Biochemist: The target is a glutaredoxin family protein from Micrococcaceae: MSDHVHVEVLTKPGCHLCAEALATTEAACAEFGLSYTETNIENDAALLTQFAEEIPVLRINGTVRDFWKFDPARLRRLLAEATGPSAGR

The starting binder is a nanobody, numbered sequentially along its chain: QVQLVESGGGLVQAGGSLRLSCAASGYIDNILFEGWYRQAPGKERELVAGIFTDDGNPYYADSVKGRFTISRDNAKNTVYLQMNSLKPEDTAVYYCAAFDADLGRFAYWGQGTQVTVSS

Predicted structure:
Amino acid sequence: MSDHVHVEVLTKPGCHLCAEALATTEAACAEFGLSYTETNIENDAALLTQFAEEIPVLRINGTVRDFWKFDPARLRRLLAEATGPSAGR
Amino acid sequence: QVQLVESGGGLVQAGGSLRLSCAASGYIDNILFEGWYRQAPGKERELVAGIFTDDGNPYYADSVKGRFTISRDNAKNTVYLQMNSLKPEDTAVYYCAAFDADLGRFAYWGQGTQVTVSS
Repeated sequence: MSDHVHVEVLTKPGCHLCAEALATTEAACAEFGLSYTETNIENDAALLTQFAEEIPVLRINGTVRDFWKFDPARLRRLLAEATGPSAGR
Repeated sequence: QVQLVESGGGLVQAGGSLRLSCAASGYIDNILFEGWYRQAPGKERELVAGIFTDDGNPYYADSVKGRFTISRDNAKNTVYLQMNSLKPEDTAVYYCAAFDADLGRFAYWGQGTQVTVSS
């Protein structure tokens, strides 16, 4: 099976935690050879209603795995689990 | 369904301590984060502290760092909030809440337990 890991960070303008979260995500994804998507929720009413108070939000393969402050060690563990031998089973 | 039951609230003098407990029951496999919100009269509800259930990574609001400690007993599915050095400003109803990773929201809430800190 092809290992397609989709990493997404939900953000909005004026989010003071978002810059650090994006930097942490970029560094961790680079270590794993992954890309990530930044999704600005400001213009998506459903996402804004659901996530405005938790941003920034990390989703991996569509599932929320972290929010607010992303700890680098935790993020690397989450990416290792997503790309590891049990992933995609 | 997940049910959350808080306990441990009460009246304490400033500088004192309380320990809150939140026991979770039901189908808890999808819970990413368990935490404590508080709401004082006339104020918005605010997150206080919480813990990620997969690795035990804690989160603390700045107003409680160094005074409150969160922990989890996995065998009992219970989260504890040790509140030390309490101040009158900590007076609020404290709610246990759990974030469901599949639903993508804090889907489960306890009934609340009153904490009152007298000056």

Where does it sit?

Structural biologist: Every structure and outcome here is computed rather than measured. Binder Leu32, Phe33, Phe52, Phe99 and Phe106 cover a target patch around Val64, Phe67 and Trp68. In CDR2, Asp54 and Asp55 form salt bridges with the target's helical Arg74 and Arg77, while the CDR3 backbone hydrogen-bonds to target Gln50.

Biochemist: What happens with binder mutations Asp54 to Trp and Gly104 to Lys?

Structural biologist: Predicted binding is greatly reduced, with no reliable placement of the nanobody. Tryptophan cannot replace the salt bridges to target Arg74 and Arg77, and lysine adds bulk and charge near target Gln50. Either could be responsible.

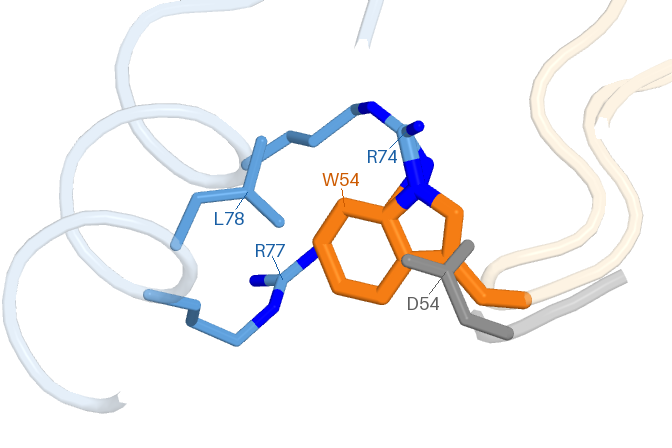
Asp54 to Trp beside target Arg74, Arg77 and Leu78, with the old side chain gray, the new one orange and target residues blue. These views use one predicted model apiece and draw its polar contacts as dashes; only those that persist from model to model count as bonds in the text.

Biochemist: And Tyr59 to Val?

Structural biologist: It outperforms the start in silico and becomes the running best. Both side chains rest against target Trp68, so a compact hydrophobic residue seems sufficient, though the contacts don't explain the gain.

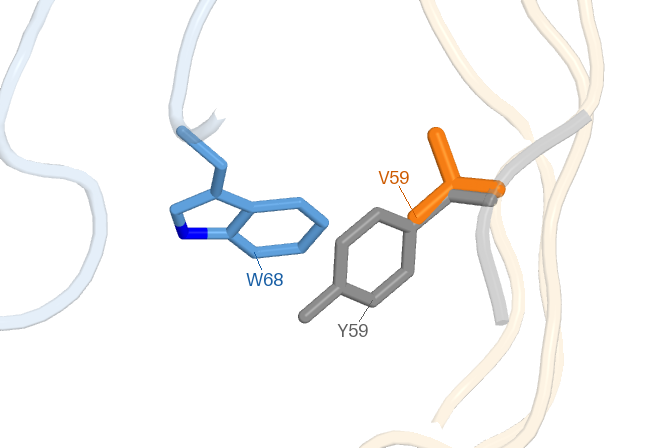
Tyr59 to Val beside target Trp68.

Biochemist: What about Phe52 to Pro with Gly104 to Pro?

Structural biologist: The pair is predicted to be severely damaging, and no convincing complex emerges. The ring lying against target Asp66, Phe67 and Arg74 disappears, and the prolines may also distort both loops.

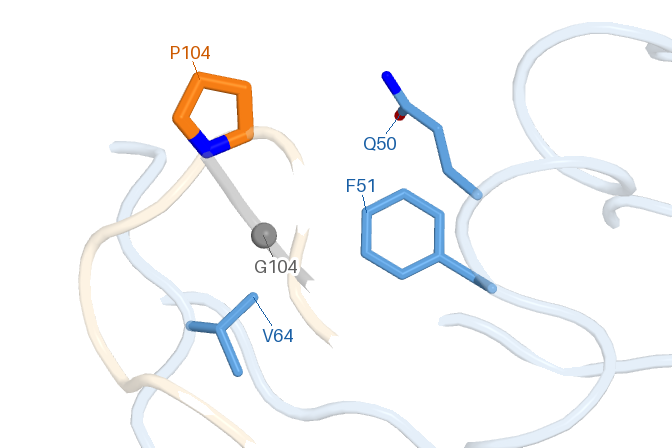
Gly104 to Pro near target Gln50, Phe51 and Val64.

Biochemist: Asn57 to Tyr with Leu103 to Phe?

Structural biologist: The modelled interaction gets stronger, and both are kept. Tyr57 lies against target Asp71 and Arg74, which asparagine only grazed. Position 103 keeps its backbone hydrogen bond to target Gln50, while binder Asp54 loses its bridge to target Arg77. Tyrosine's broader surface may help, but neither mutation is tested alone.

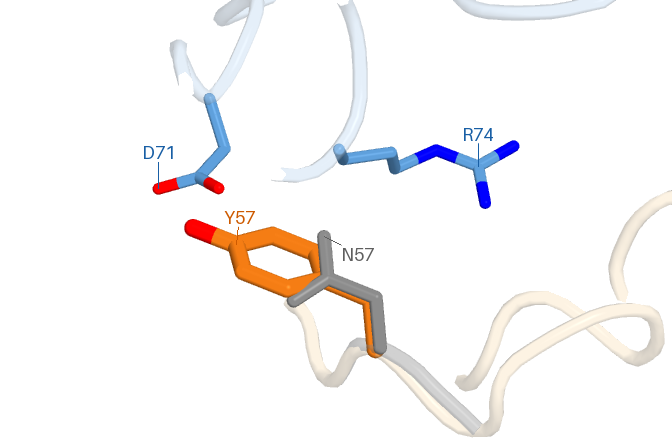
Asn57 to Tyr beside target Asp71 and Arg74.

Biochemist: How does Phe99 to Ile fare?

Structural biologist: It underperforms badly in silico. Phenylalanine reaches target Glu54, Val64 and Phe67, whereas isoleucine retains only Val64. The nanobody shifts, and its Leu32 and Phe33 lose hydrophobic contacts, suggesting that the ring helps seat the whole interface.

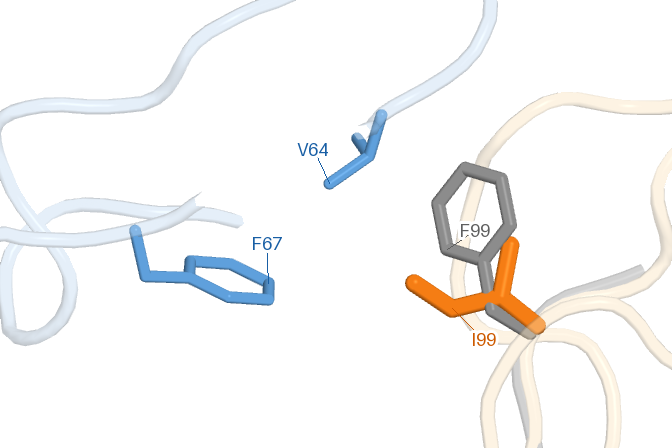
Phe99 to Ile near target Val64 and Phe67, with the old binder laid onto the new pose.

Biochemist: Leu32 to Trp with Phe33 to Tyr?

Structural biologist: Predicted binding is sharply reduced, leaving the binding mode uncertain. The original pair covers target Val64, Arg65, Phe67 and Trp68, where extra bulk or a hydroxyl may fit poorly.

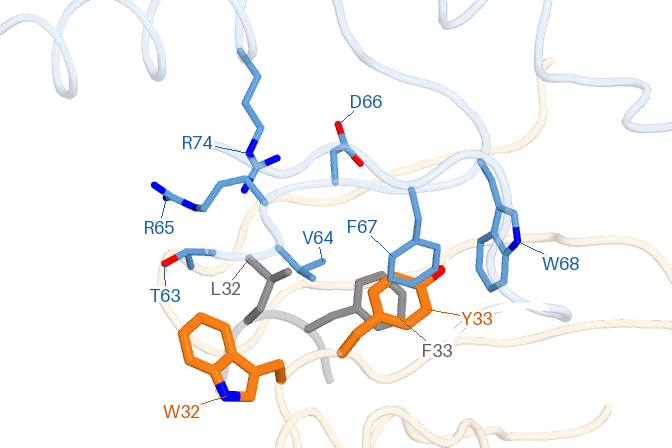
Leu32 to Trp and Phe33 to Tyr near target Val64, Arg65, Phe67 and Trp68.

Biochemist: What about Phe33 to Val with Asp55 to Glu?

Structural biologist: The modelled interaction gets much weaker. Glu55 preserves the salt bridges to target Arg74 and Arg77 but fits less snugly against them. Val33 loses target Trp68, as does binder Phe106. Keeping the charge apparently cannot make up for looser packing.

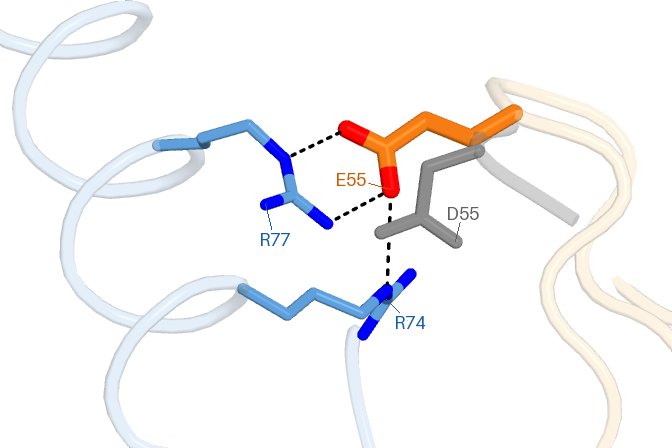
Asp55 to Glu beside target Arg74 and Arg77.

Biochemist: Phe52 to Gln with Phe106 to Asn?

Structural biologist: This design underperforms heavily in silico and finds no dependable pose. Polar amides replace the rings contacting target Phe67 and Trp68, probably stripping away needed hydrophobic surface.

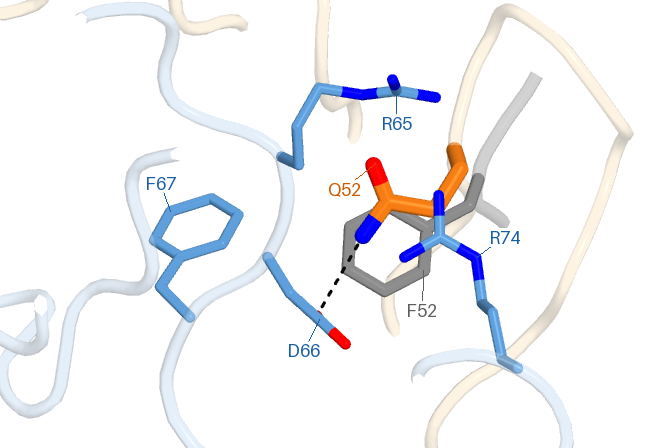
Phe52 to Gln near target Asp66, Phe67 and Arg74.

Biochemist: And Gly104 to His?

Structural biologist: Predicted binding is reduced. Glycine only brushes target Gln50 and Phe51, while histidine presses against both and target Val64. The added contacts don't explain the decline.

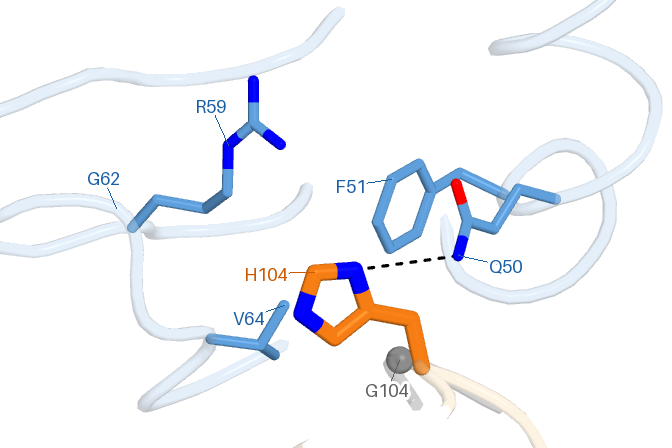
Gly104 to His near target Gln50, Phe51 and Val64.

Biochemist: Phe33 to Tyr with Tyr57 to Arg?

Structural biologist: Together they are predicted to be damaging. Tyr33 still meets target Phe67 and Trp68. Arg57 gains a salt bridge to target Asp66 but brings positive charge close to target Arg74, and binder Phe52 loses contact with both. Repulsion, disturbed packing or the new hydroxyl could outweigh the bridge.

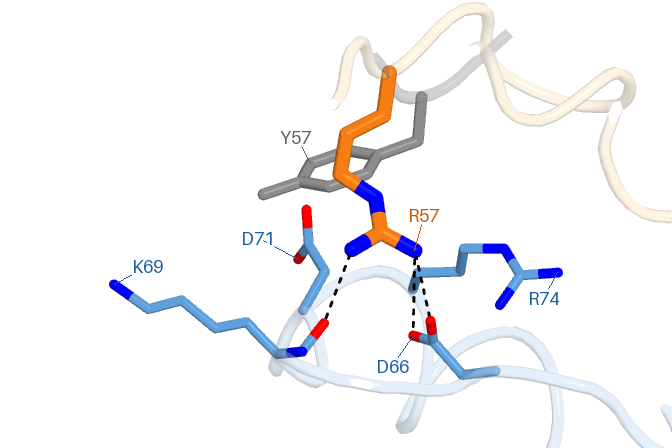
Tyr57 to Arg among target Asp66, Lys69, Asp71 and Arg74.

Biochemist: What does Phe52 to Glu do?

Structural biologist: The modelled interaction gets far weaker, with no settled arrangement. This mutation isolates position 52: despite nearby target Arg74, an acid seems a poor substitute for a ring beside target Phe67 and acidic Asp66.

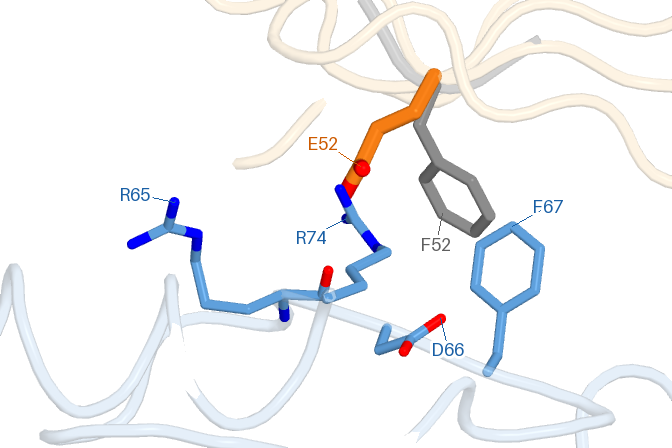
Phe52 to Glu near target Asp66, Phe67 and Arg74, with the variant laid onto the earlier design's pose.

Biochemist: Ala101 to Thr with Gly104 to Gln?

Structural biologist: Predicted binding is improved, and both join the running best. Thr101 settles against target Thr63, which alanine only skimmed. Gln104 contacts target Phe51 and Val64, bonds through its backbone to target Gln50, and hydrogen-bonds to the target backbone at Gly62 and Val64. A flexible amide may satisfy that backbone better than histidine does, although Thr101 could share the credit.

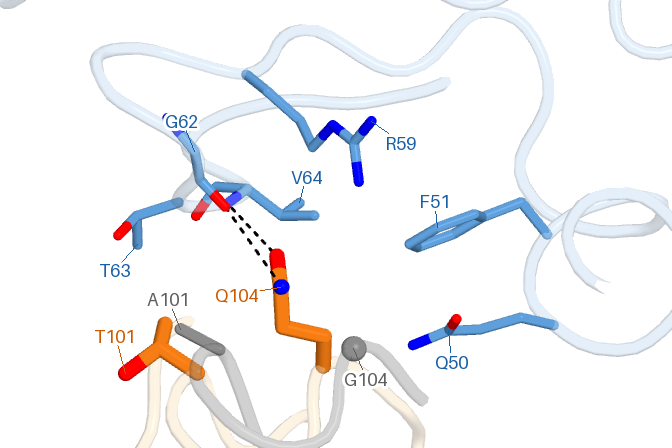
Gly104 to Gln and Ala101 to Thr near target Phe51, Gly62, Thr63 and Val64.

Biochemist: How about Phe33 to His with Val59 to Tyr?

Structural biologist: That underperforms by a wide margin in silico. His33 still touches target Phe67 and Trp68, and Tyr59 touches target Trp68 and Lys69, so contacts explain little. Histidine may be too polar here, and Tyr59 reverses an earlier gain.

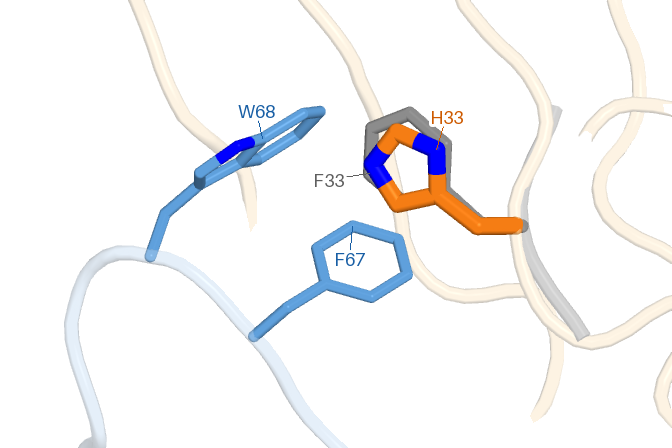
Phe33 to His beside target Phe67 and Trp68.

Biochemist: Tyr57 to Trp with Thr101 to Ser?

Structural biologist: The modelled interaction gets weaker. Trp57 meets target Asp71 and Arg74 just as tyrosine does. Ser101 lets go of target Thr63, and binder Gln104 loses its bond to target Gly62, so CDR3 may be less well supported.

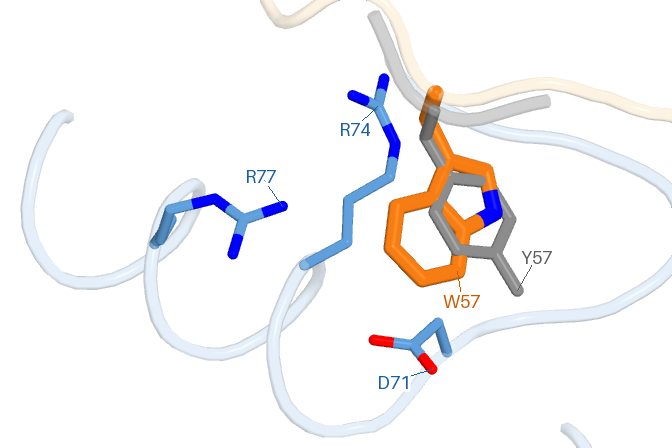
Tyr57 to Trp near target Asp71, Arg74 and Arg77.

Biochemist: And Phe52 to Lys with Phe106 to Tyr?

Structural biologist: They are predicted to be highly damaging. Lys52 forms a salt bridge with target Asp66, and Tyr106 hydrogen-bonds to target Glu54. However, both leave target Phe67, and position 106 also leaves target Trp68. The polar bonds seem a poor trade for aromatic packing.

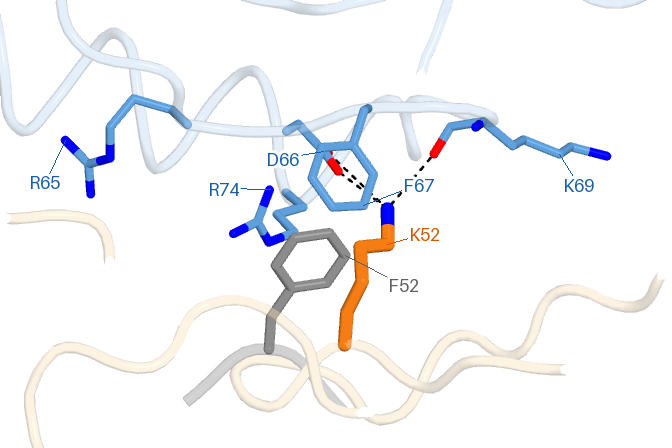
Phe52 to Lys near target Asp66, Phe67, Lys69 and Arg74.

Biochemist: Phe52 to Thr with Asp55 to Leu?

Structural biologist: Predicted binding is drastically reduced, and the nanobody cannot be placed with confidence. The design sacrifices both a ring against target Phe67 and a charge facing target Arg74 and Arg77, and each loss probably matters.

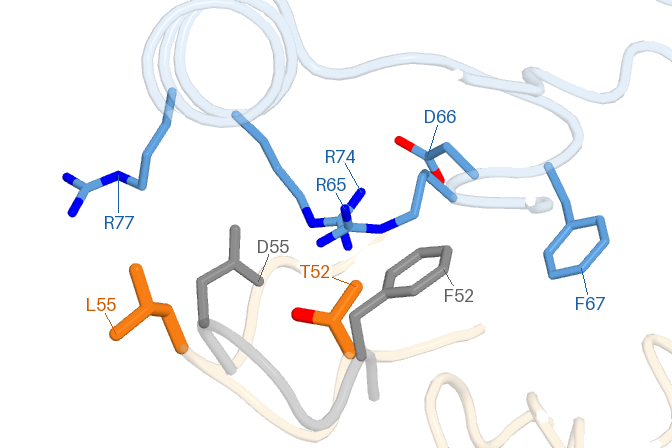
Phe52 to Thr and Asp55 to Leu near target Phe67, Arg74 and Arg77.

Biochemist: What about Asp55 to Asn?

Structural biologist: The modelled interaction gets much weaker. Asparagine still touches target Arg74 but forms no salt bridge with it or Arg77, and some CDR3 contacts loosen too. Since the shapes are so similar, the charge appears important.

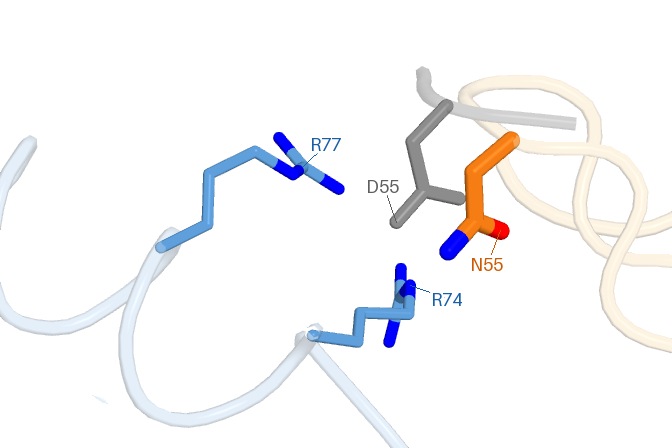
Asp55 to Asn beside target Arg74 and Arg77.

Biochemist: Phe33 to Trp with Thr101 to Val?

Structural biologist: This underperforms the running best in silico. Trp33 retains target Phe67 and Trp68, while Val101 makes only glancing contact with target Thr63 and Val64. The larger ring or the missing hydroxyl could be the cost.

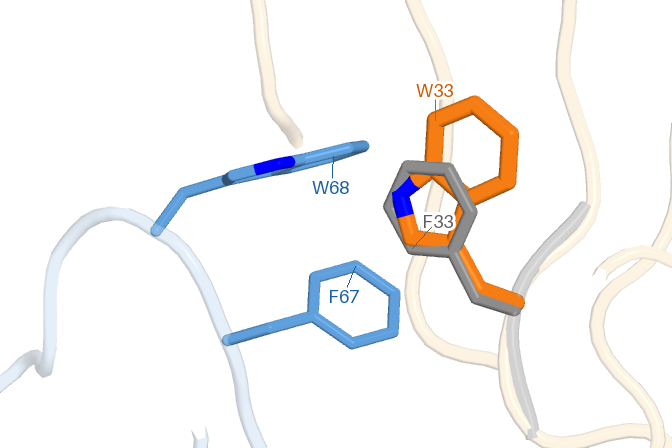
Phe33 to Trp beside target Phe67 and Trp68.

Biochemist: Leu32 to Ile with Phe99 to Tyr?

Structural biologist: Predicted binding is reduced. Ile32 keeps target Val64 but loses target Arg65, while Tyr99 adds target Glu54. Binder Thr101 gains a hydrogen bond to the target backbone, but Gln104 loses its bonds to target Gly62 and Val64. Even conservative changes seem able to unsettle this network.

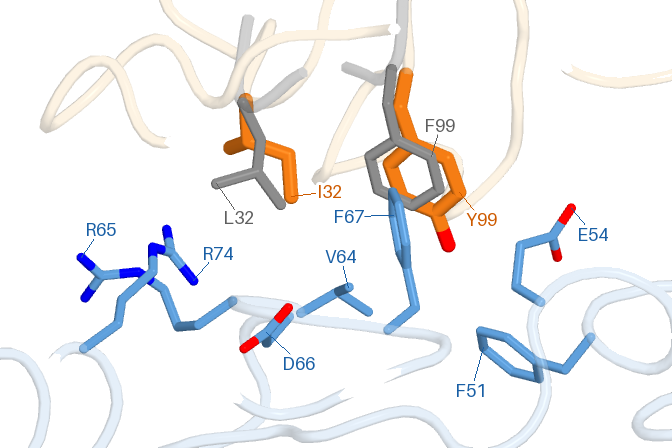
Phe99 to Tyr and Leu32 to Ile near target Glu54, Val64, Arg65 and Phe67.

Biochemist: Which design is best overall?

Structural biologist: The one combining Asn57 to Tyr, Tyr59 to Val, Ala101 to Thr, Leu103 to Phe and Gly104 to Gln. It far outperforms the start in silico, with a confidently predicted interface.

Its sequence is: QVQLVESGGGLVQAGGSLRLSCAASGYIDNILFEGWYRQAPGKERELVAGIFTDDGYPVYADSVKGRFTISRDNAKNTVYLQMNSLKPEDTAVYYCAAFDTDFQRFAYWGQGTQVTVSS

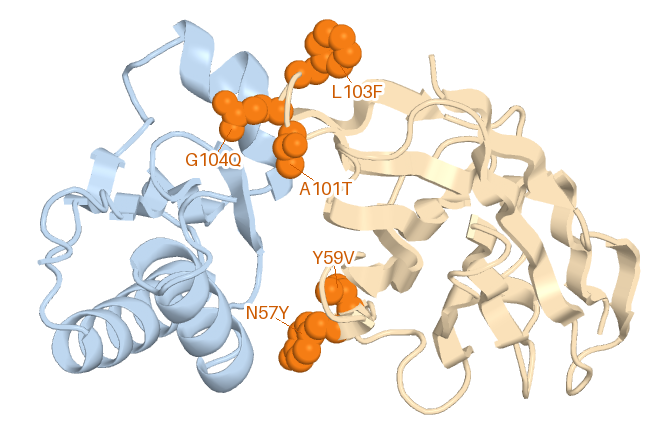
The final complex, with the target pale blue, the binder pale orange and side chains that differ from the start as orange spheres.

Biochemist: So what does this target want from a binder?

Structural biologist: The predictions favor a hydrophobic core over target Val64, Phe67 and Trp68, built from binder Leu32 and phenylalanines at 33, 52, 99 and 106, with compact Val59 alongside. They favor aspartates at binder positions 54 and 55, facing target Arg74 and Arg77. Around the edge, they favor Tyr57 against target Asp71 and Arg74, Thr101 against target Thr63, and Gln104 bonding to the target backbone.

Single mutations support the choices at binder positions 52, 55, 59 and 99 most directly, while the others rest on pairs. The predictions argue against shrinking the core rings or making them polar, neutralizing Asp55, and placing positive charge beside target Arg74.